# Shaping a minibinder against an A/B barrel protein

A tryptophan sits in a loop beside a stretch of largely hydrophobic β-strands. It is the landmark of our site on a stress-response A/B barrel domain-containing protein from Sistotremastrum.

Here is the target: MPVLIKFTPTSTESDKRAWADSLAALKDLIPQVKDIKIGTKIPHVKDGGWDNGAILTFDNKSDLDIYAKAKPHVDYQAATADLTLDKLIFDIEV

And here is our 64-residue starting binder: SKPTLEIFIVKKRGIIAVWLIFRDEDGKEEVYFIVLKEEEDVEEFVKELTKEMEENGGTVRIYR

Co-folded model of the target and the binder:
Amino acid sequence: MPVLIKFTPTSTESDKRAWADSLAALKDLIPQVKDIKIGTKIPHVKDGGWDNGAILTFDNKSDLDIYAKAKPHVDYQAATADLTLDKLIFDIEV
Amino acid sequence: SKPTLEIFIVKKRGIIAVWLIFRDEDGKEEVYFIVLKEEEDVEEFVKELTKEMEENGGTVRIYR
């Protein structure tokens, strides 16, 4: 499950690093998350300002649904809400 | 083992995200993404990257 995030204009590099670190930590807190890959952006002039991205891996939809409701994920969303201008979630099966 | 590249092309809301998962000969992984708007730019980027990877003895898999 690839995701992209666009941060608020006032977000610092420290805030962006904290976003990546706290997202990556969810792998250790939520057993249904099999992997989290933090992506490095390749800059492009017409990219629309998408700042960061990650890929979350689940065995199935049921595990994704459990992740979505898990307390560590809900707490993460609350802690990062003020940094987030926009988010895109891509649903893919491989 | 040979180096590998997996390319994931995903589209939503009029943007195209191209995700790159590189694995080197030691199995070390690097993950990148580029955001593009035009299919032509995506195909050019993927073609050039595939050519470079294969010229260096690696393999490429593309998921659309």

Every structure and binding effect we will discuss is computed, not measured.

The binder's third strand pairs its backbone with target Thr40 and Ile42, while its first two strands lay side chains over target residues such as Leu88, Phe90 and that tryptophan, Trp50. We call the best design so far the template, and substitutions carry forward only when a design improves on it.

## Design 1: K11R

We begin on the first strand, where binder Lys11 only grazes target Phe90. The likely effect of K11R is that binding gets neither stronger nor weaker. Arginine grazes the same ring, so we have probably just exchanged one long, positive side chain for another at the margin.

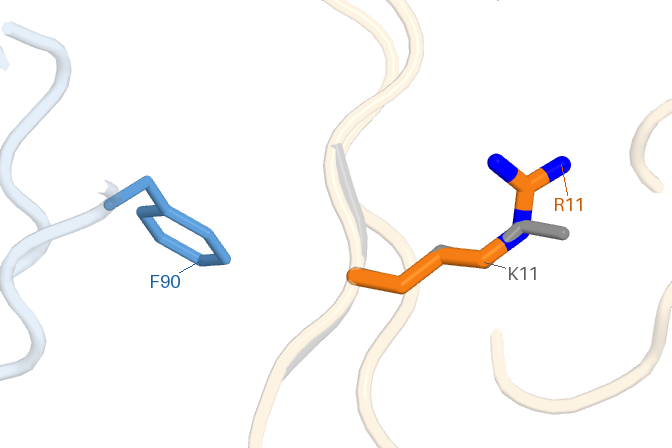
K11R beside target Phe90, with the old side chain in gray, the new one in orange and target residues in blue. Only one of the repeated predictions is pictured each time, with dashes for its possible hydrogen bonds; the description keeps to bonds found in a majority of the models.

## Design 2: V10I/I21V

Binder Val10 rests on target Phe90 and Ile92, and binder Ile21, in the second strand, on target Lys37 and Ile55. V10I/I21V is expected to weaken binding. Ile10 keeps the same partners, but Val21 hardly reaches Ile55, and the salt bridge from binder Glu29 to target Lys37 disappears. The shortening at position 21 is a plausible cause, though we cannot separate the two substitutions.

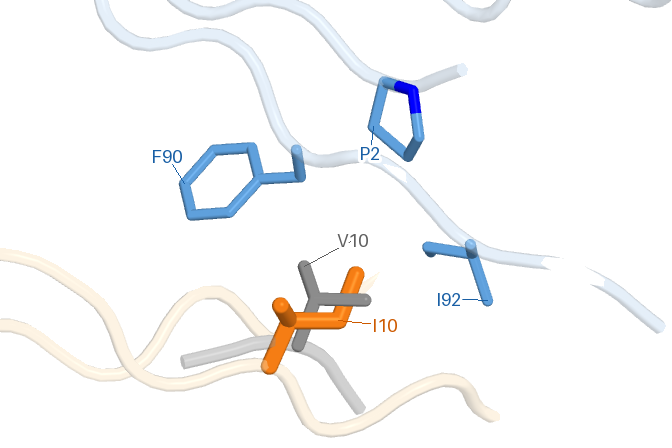
V10I with target Pro2, Phe90 and Ile92.

## Design 3: R23M/K37H

Binder Arg23, in the second strand, holds its positive charge near that of target Lys37. The binder's own Lys37, in a loop, brushes target Lys46. Under R23M/K37H, predicted affinity hardly moves. Met23 has no lasting partner, while His37 hydrogen-bonds to the backbone of target Lys46 and leans on Asp47. That looks favorable, so the contacts do not explain the flat result.

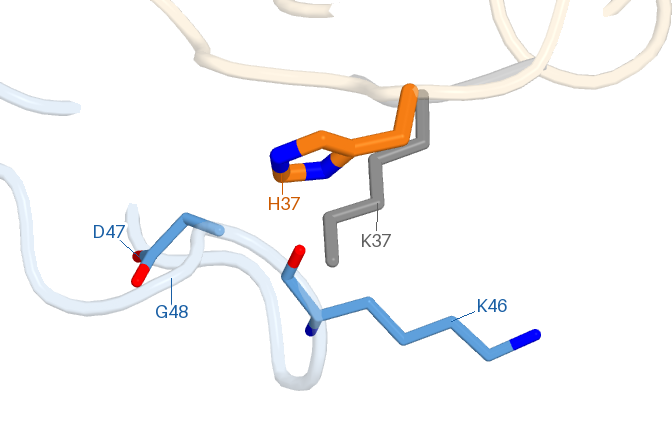
K37H with target Lys46, Asp47 and Gly48.

## Design 4: E29D/F45Y

On the third strand, binder Glu29 forms a salt bridge with target Lys37, close to the negative Asp35. Phe45, in the binder's helix, skims target Ile42. What happens to modelled binding with E29D/F45Y is that it goes down. Tyr45 remains marginal, and Asp29 touches Lys37 without forming the salt bridge. Aspartate may simply be too short, although the pair leaves that unproven.

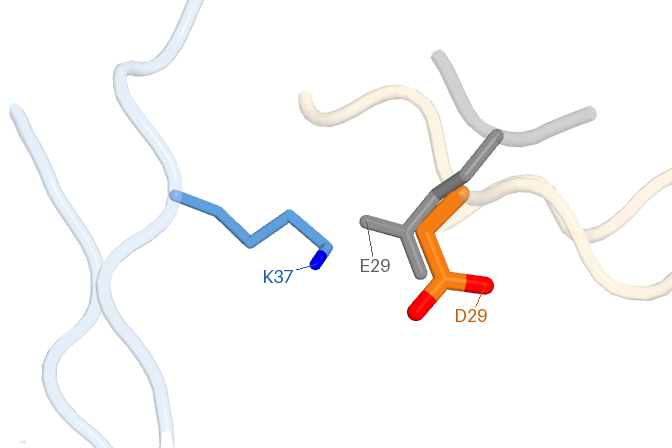
E29D beside target Lys37.

## Design 5: I34R/K37Q

Binder Ile34, in the third strand, lies against target Ile42 and His44, and binder Lys37 just reaches target Lys46. The likely effect of I34R/K37Q is that binding gets stronger, and this becomes our template.

Arg34 retains the packing and adds a hydrogen bond to the backbone of target Pro43, while Gln37 bonds to the backbone of Lys46. Elsewhere, binder Asp41 gains a salt bridge with Lys46, and binder Val35 meets target Leu4. The new polar contacts may secure this target loop, but for now the substitutions share the credit.

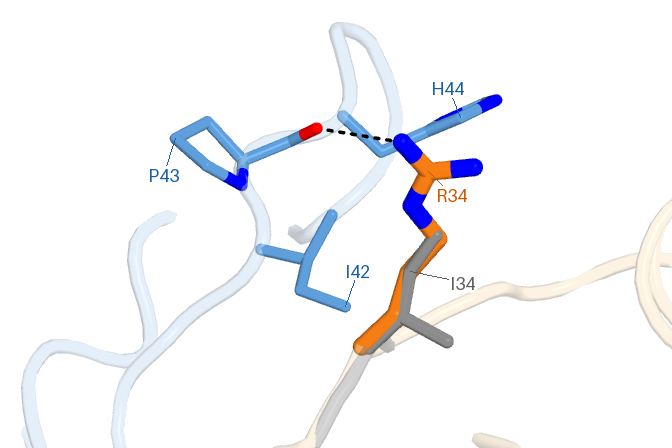
I34R with target Ile42, Pro43 and His44.

## Design 6: I15M

In the second strand, binder Ile15 nestles against target Trp50, Leu88 and Phe90. I15M is expected to weaken binding. Methionine keeps Trp50 and Leu88 but lets go of Phe90, and other contacts shift, with binder Asp41 losing its salt bridge. A stiff, branched side chain probably fills this hydrophobic corner better than a flexible one.

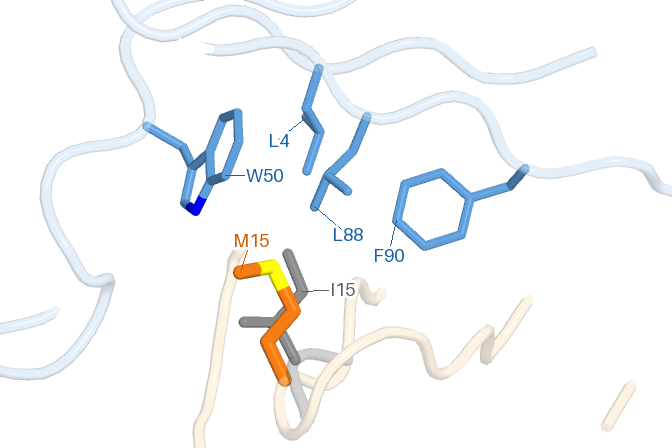
I15M among target Leu4, Trp50, Leu88 and Phe90.

## Design 7: R34L

Now we return to binder Arg34, which lies along target Ile42 and His44 and bonds to the Pro43 backbone. Under R34L, predicted affinity moves downward. Leucine preserves the packing, but its side chain cannot donate a hydrogen bond. Since nothing else changes, we can infer that arginine's polar tip contributes something of its own.

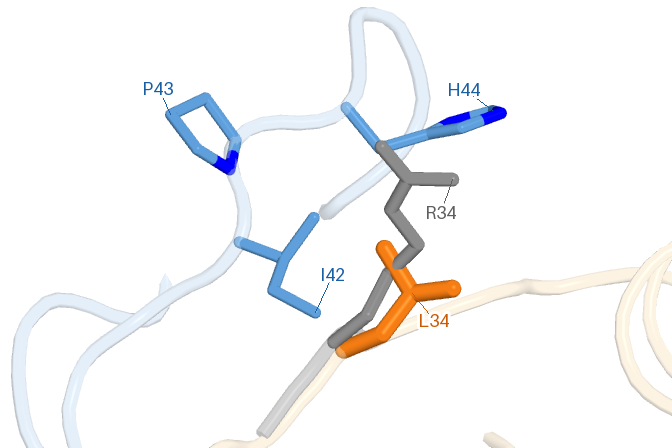
R34L with target Ile42, Pro43 and His44.

## Design 8: R13P

From the loop between the first two strands, binder Arg13 makes a salt bridge with target Asp86 and touches Leu88. With R13P, computed binding goes down. Proline finds no stable contact with the target. Losing both the charge pair and the packing is the likely reason, and proline may also strain the turn.

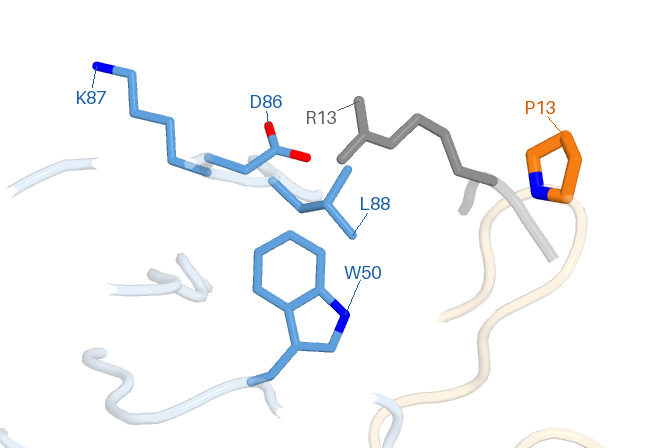
R13P with target Trp50, Asp86, Lys87 and Leu88.

## Design 9: L36S

Binder Leu36 ends the third strand, resting on target His44. The predicted effect of L36S is that binding gets weaker. Serine only brushes His44 and Lys46. Around it, binder Arg34 moves its hydrogen bond from target Pro43 to His44, and binder Glu38 replaces Asp41 as the salt-bridge partner of Lys46. Those exchanges apparently cannot make up for leucine's lost bulk.

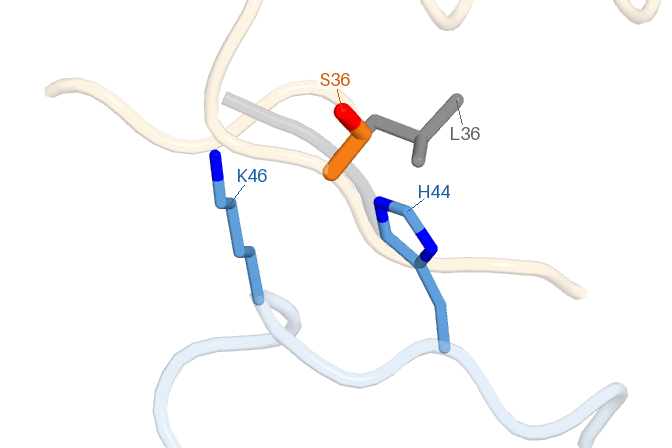
L36S beside target His44 and Lys46.

## Design 10: V10D/K11E

Back on the first strand, binder Val10 covers target Phe90 and Ile92, with binder Lys11 at the fringe of Phe90. V10D/K11E is expected to weaken binding. Asp10 retains only Phe90, and Glu11 has no steady partner. Binder Phe8 picks up contacts, but binder Lys12 loses its hold on target Leu88, Ile89 and Phe90. Negative charge beside this hydrophobic patch may be displacing the strand.

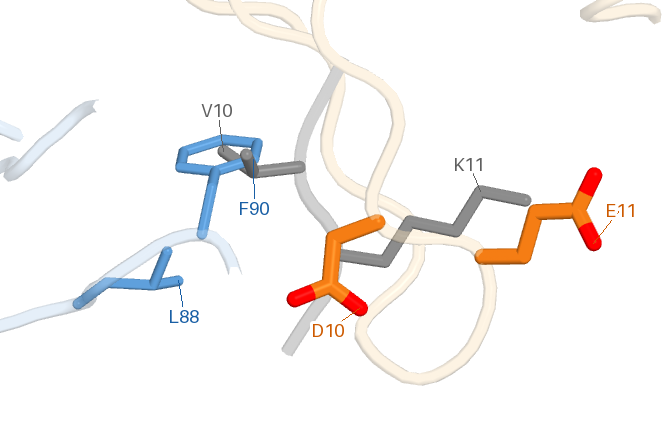
V10D/K11E near target Leu88 and Phe90, with the old binder laid onto the new pose.

## Design 11: V10D/Q37E

Here the same substitution at Val10, over target Phe90 and Ile92, comes with one at binder Gln37, which bonds to the target's Lys46 backbone. Under V10D/Q37E, predicted affinity moves downward. Glu37 pairs backbones with Lys46, touches target Asp47 and Gly48, and hydrogen-bonds to Trp50. Yet Asp10 again loses Ile92, and binder Lys12 again comes away. The repetition points to the aspartate, though we have not seen it alone.

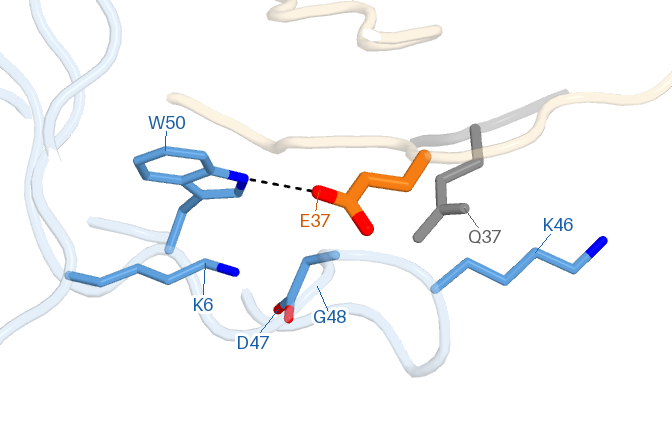
Q37E with target Lys46, Asp47, Gly48 and Trp50.

## Design 12: F33Y

Binder Phe33 sits in the middle of the third strand, its backbone bonded to target Thr40 and Ile42. It tucks in among target Leu4, Gly39, Thr40, Lys41, Asn52 and Gly53. What happens to modelled binding with F33Y is that it goes down sharply.

Tyrosine keeps those contacts and even adds hydrogen bonds to the target backbone from Trp50 through Gly53, so its contacts alone do not explain the fall. Perhaps the pocket has no comfortable room for a hydroxyl, or stripping water from that group costs more than the bonds repay.

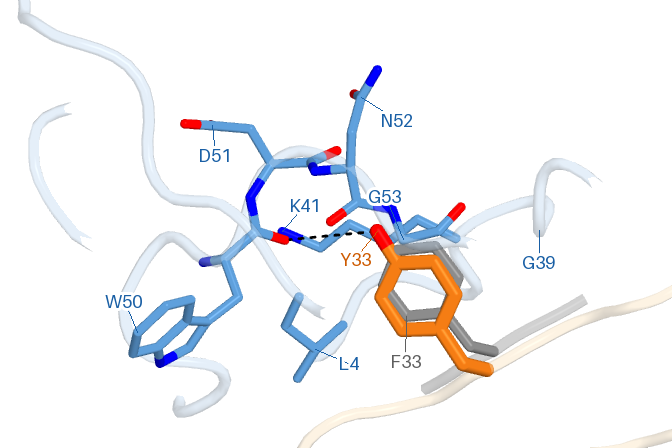
F33Y among target Leu4, Gly39, Lys41 and Trp50 through Gly53.

## Design 13: V35K

Two residues along, binder Val35 meets target Leu4, Asp47 and Trp50. The likely effect of V35K is that binding gets much weaker. Lysine keeps Asp47 and bonds to the target's Lys46 backbone, but abandons Leu4 and Trp50. The salt bridge from binder Asp41 goes too. Despite the acid nearby, this spot seems to call for a compact hydrophobic group.

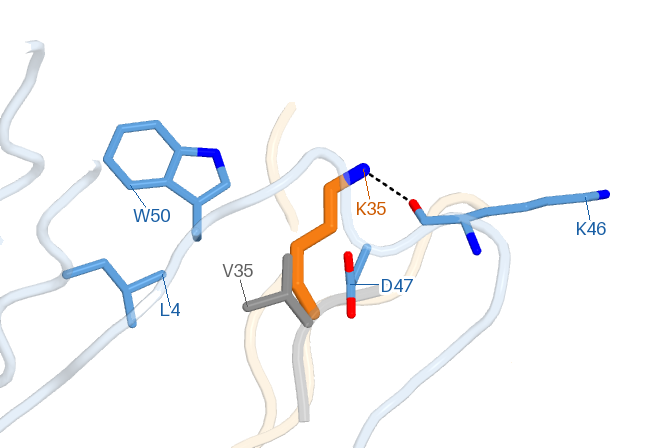
V35K with target Leu4, Lys46, Asp47 and Trp50.

## Design 14: F45Y

Next we take binder Phe45 by itself, the helix residue that skims target Ile42. F45Y is expected to leave binding about as is. Tyrosine makes the same glancing contact, and although binder Val35 slips off target Leu4, the hydroxyl seems tolerable at this edge. That suggests E29D drove the loss in design 4, albeit on an earlier template.

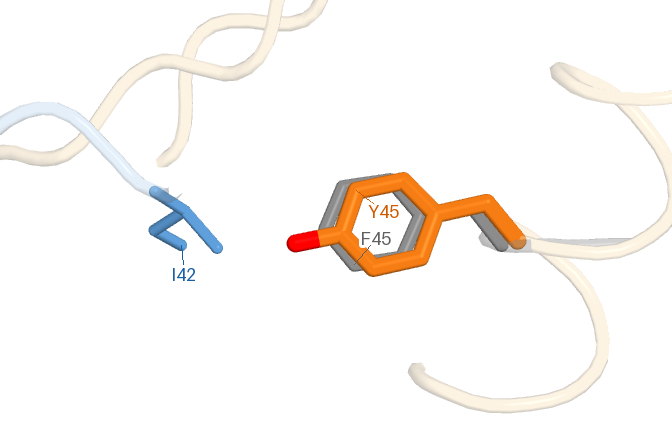
F45Y beside target Ile42.

## Design 15: K12F/R34M

Binder Lys12, in the first strand, lies across target Leu88 and Phe90 and bonds to the Ile89 backbone. Binder Arg34 similarly combines packing on target Ile42 and His44 with a bond to Pro43. Under K12F/R34M, predicted affinity moves steeply downward. Both replacements keep their packing partners, and both lose the hydrogen bond. We cannot divide the cost, but these positions appear to favor a greasy stem ending in a donor.

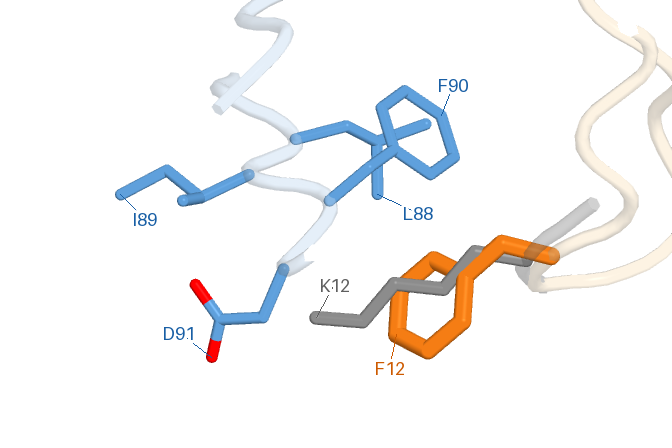
K12F with target Leu88, Ile89, Phe90 and Asp91.

## Design 16: F33L

We come back to binder Phe33, in its pocket between target Leu4, Gly39 to Lys41, Asn52 and Gly53. With F33L, computed binding goes down a long way. The backbone pairing survives, but leucine packs against only Leu4 and Asn52. A flat ring can lie close over glycines in a way leucine probably cannot. Taken with tyrosine, this suggests a pocket closely matched to phenylalanine.

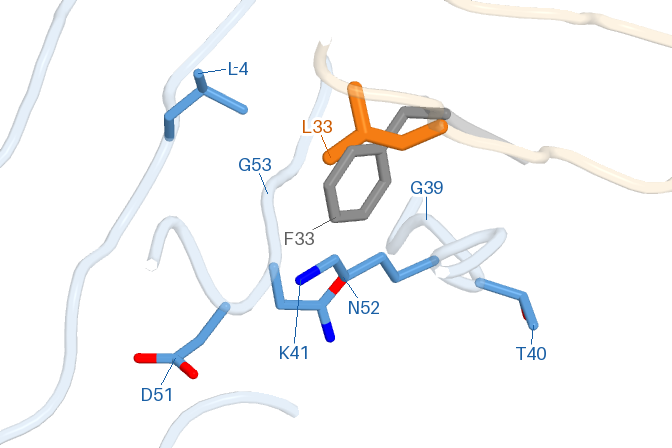
F33L among target Leu4, Gly39, Thr40, Lys41, Asn52 and Gly53.

## Design 17: V10W/E38Q

Binder Val10 sits on target Phe90 and Ile92, while binder Glu38, in a loop, scarcely meets target Lys46. V10W/E38Q is predicted to make binding neither stronger nor weaker. Trp10 keeps valine's partners and adds target Pro2, Gln38 makes no lasting contact, and binder Asp41 loses its salt bridge. Position 10 seems to have room for a large hydrophobic group, though a gain and a loss could be cancelling.

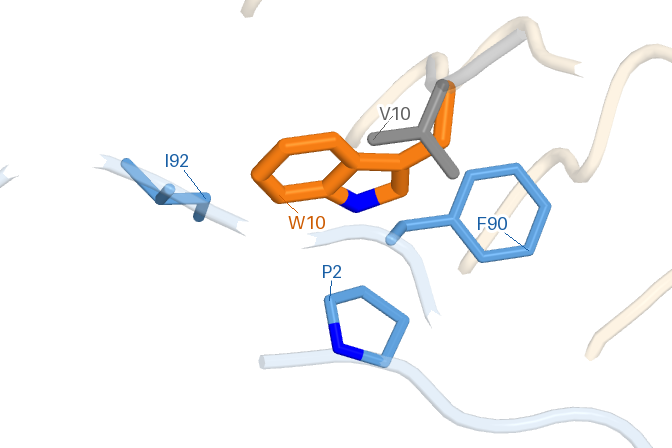
V10W with target Pro2, Phe90 and Ile92.

## Design 18: W19F

In the middle of the second strand, binder Trp19 presses on target Pro2, Gly53, Ala54 and Ile55. W19F is expected to improve binding, and we keep it. Phenylalanine holds those partners and adds Leu4. Binder Ile21, Val31 and Tyr63 gain contacts with target Ile55, Ile38 and Val94 respectively, although binder Asp41 loses its salt bridge. The smaller ring may let the two sheets settle together more snugly.

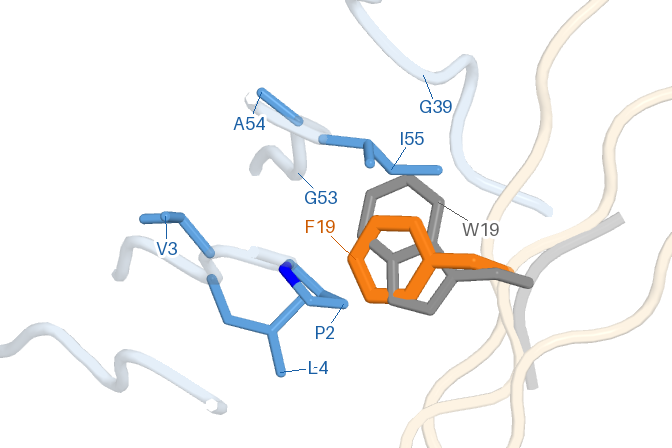
W19F among target Pro2, Leu4, Gly53, Ala54 and Ile55.

## What this target asks of a binder

Our best is design 18, which carries W19F/I34R/K37Q and is predicted to bind far better than the starting binder.

Here is its sequence: SKPTLEIFIVKKRGIIAVFLIFRDEDGKEEVYFRVLQEEEDVEEFVKELTKEMEENGGTVRIYR

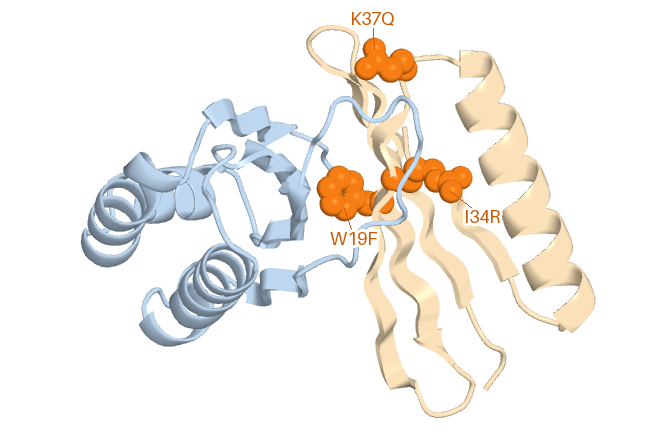
The whole final complex, with the target in pale blue, the binder in pale orange and the side chains that differ from the start as orange spheres.

So what do we take away? The predictions favor a binder strand paired with target Thr40 and Ile42, beside a closely fitted hydrophobic core. That means phenylalanine at binder positions 33 and 19, branched Ile15 and Val35 against target Trp50, and Leu36 on target His44. Binder position 10, over target Phe90, appears to suit a nonpolar residue, with some freedom in size.

Around that core, they favor long side chains with polar tips. Binder Lys12 and Arg34 bond to the target backbone, and binder Arg13 pairs with target Asp86. Binder Ile21, Glu29 and Gln37 look worth retaining too, though their evidence comes only from paired substitutions.

They argue against charge at binder positions 10 and 35, against tyrosine or leucine at 33, and against trading those polar tips for purely hydrophobic groups. On this modelled surface, an extra hydrogen bond is a poor bargain if it disturbs the core.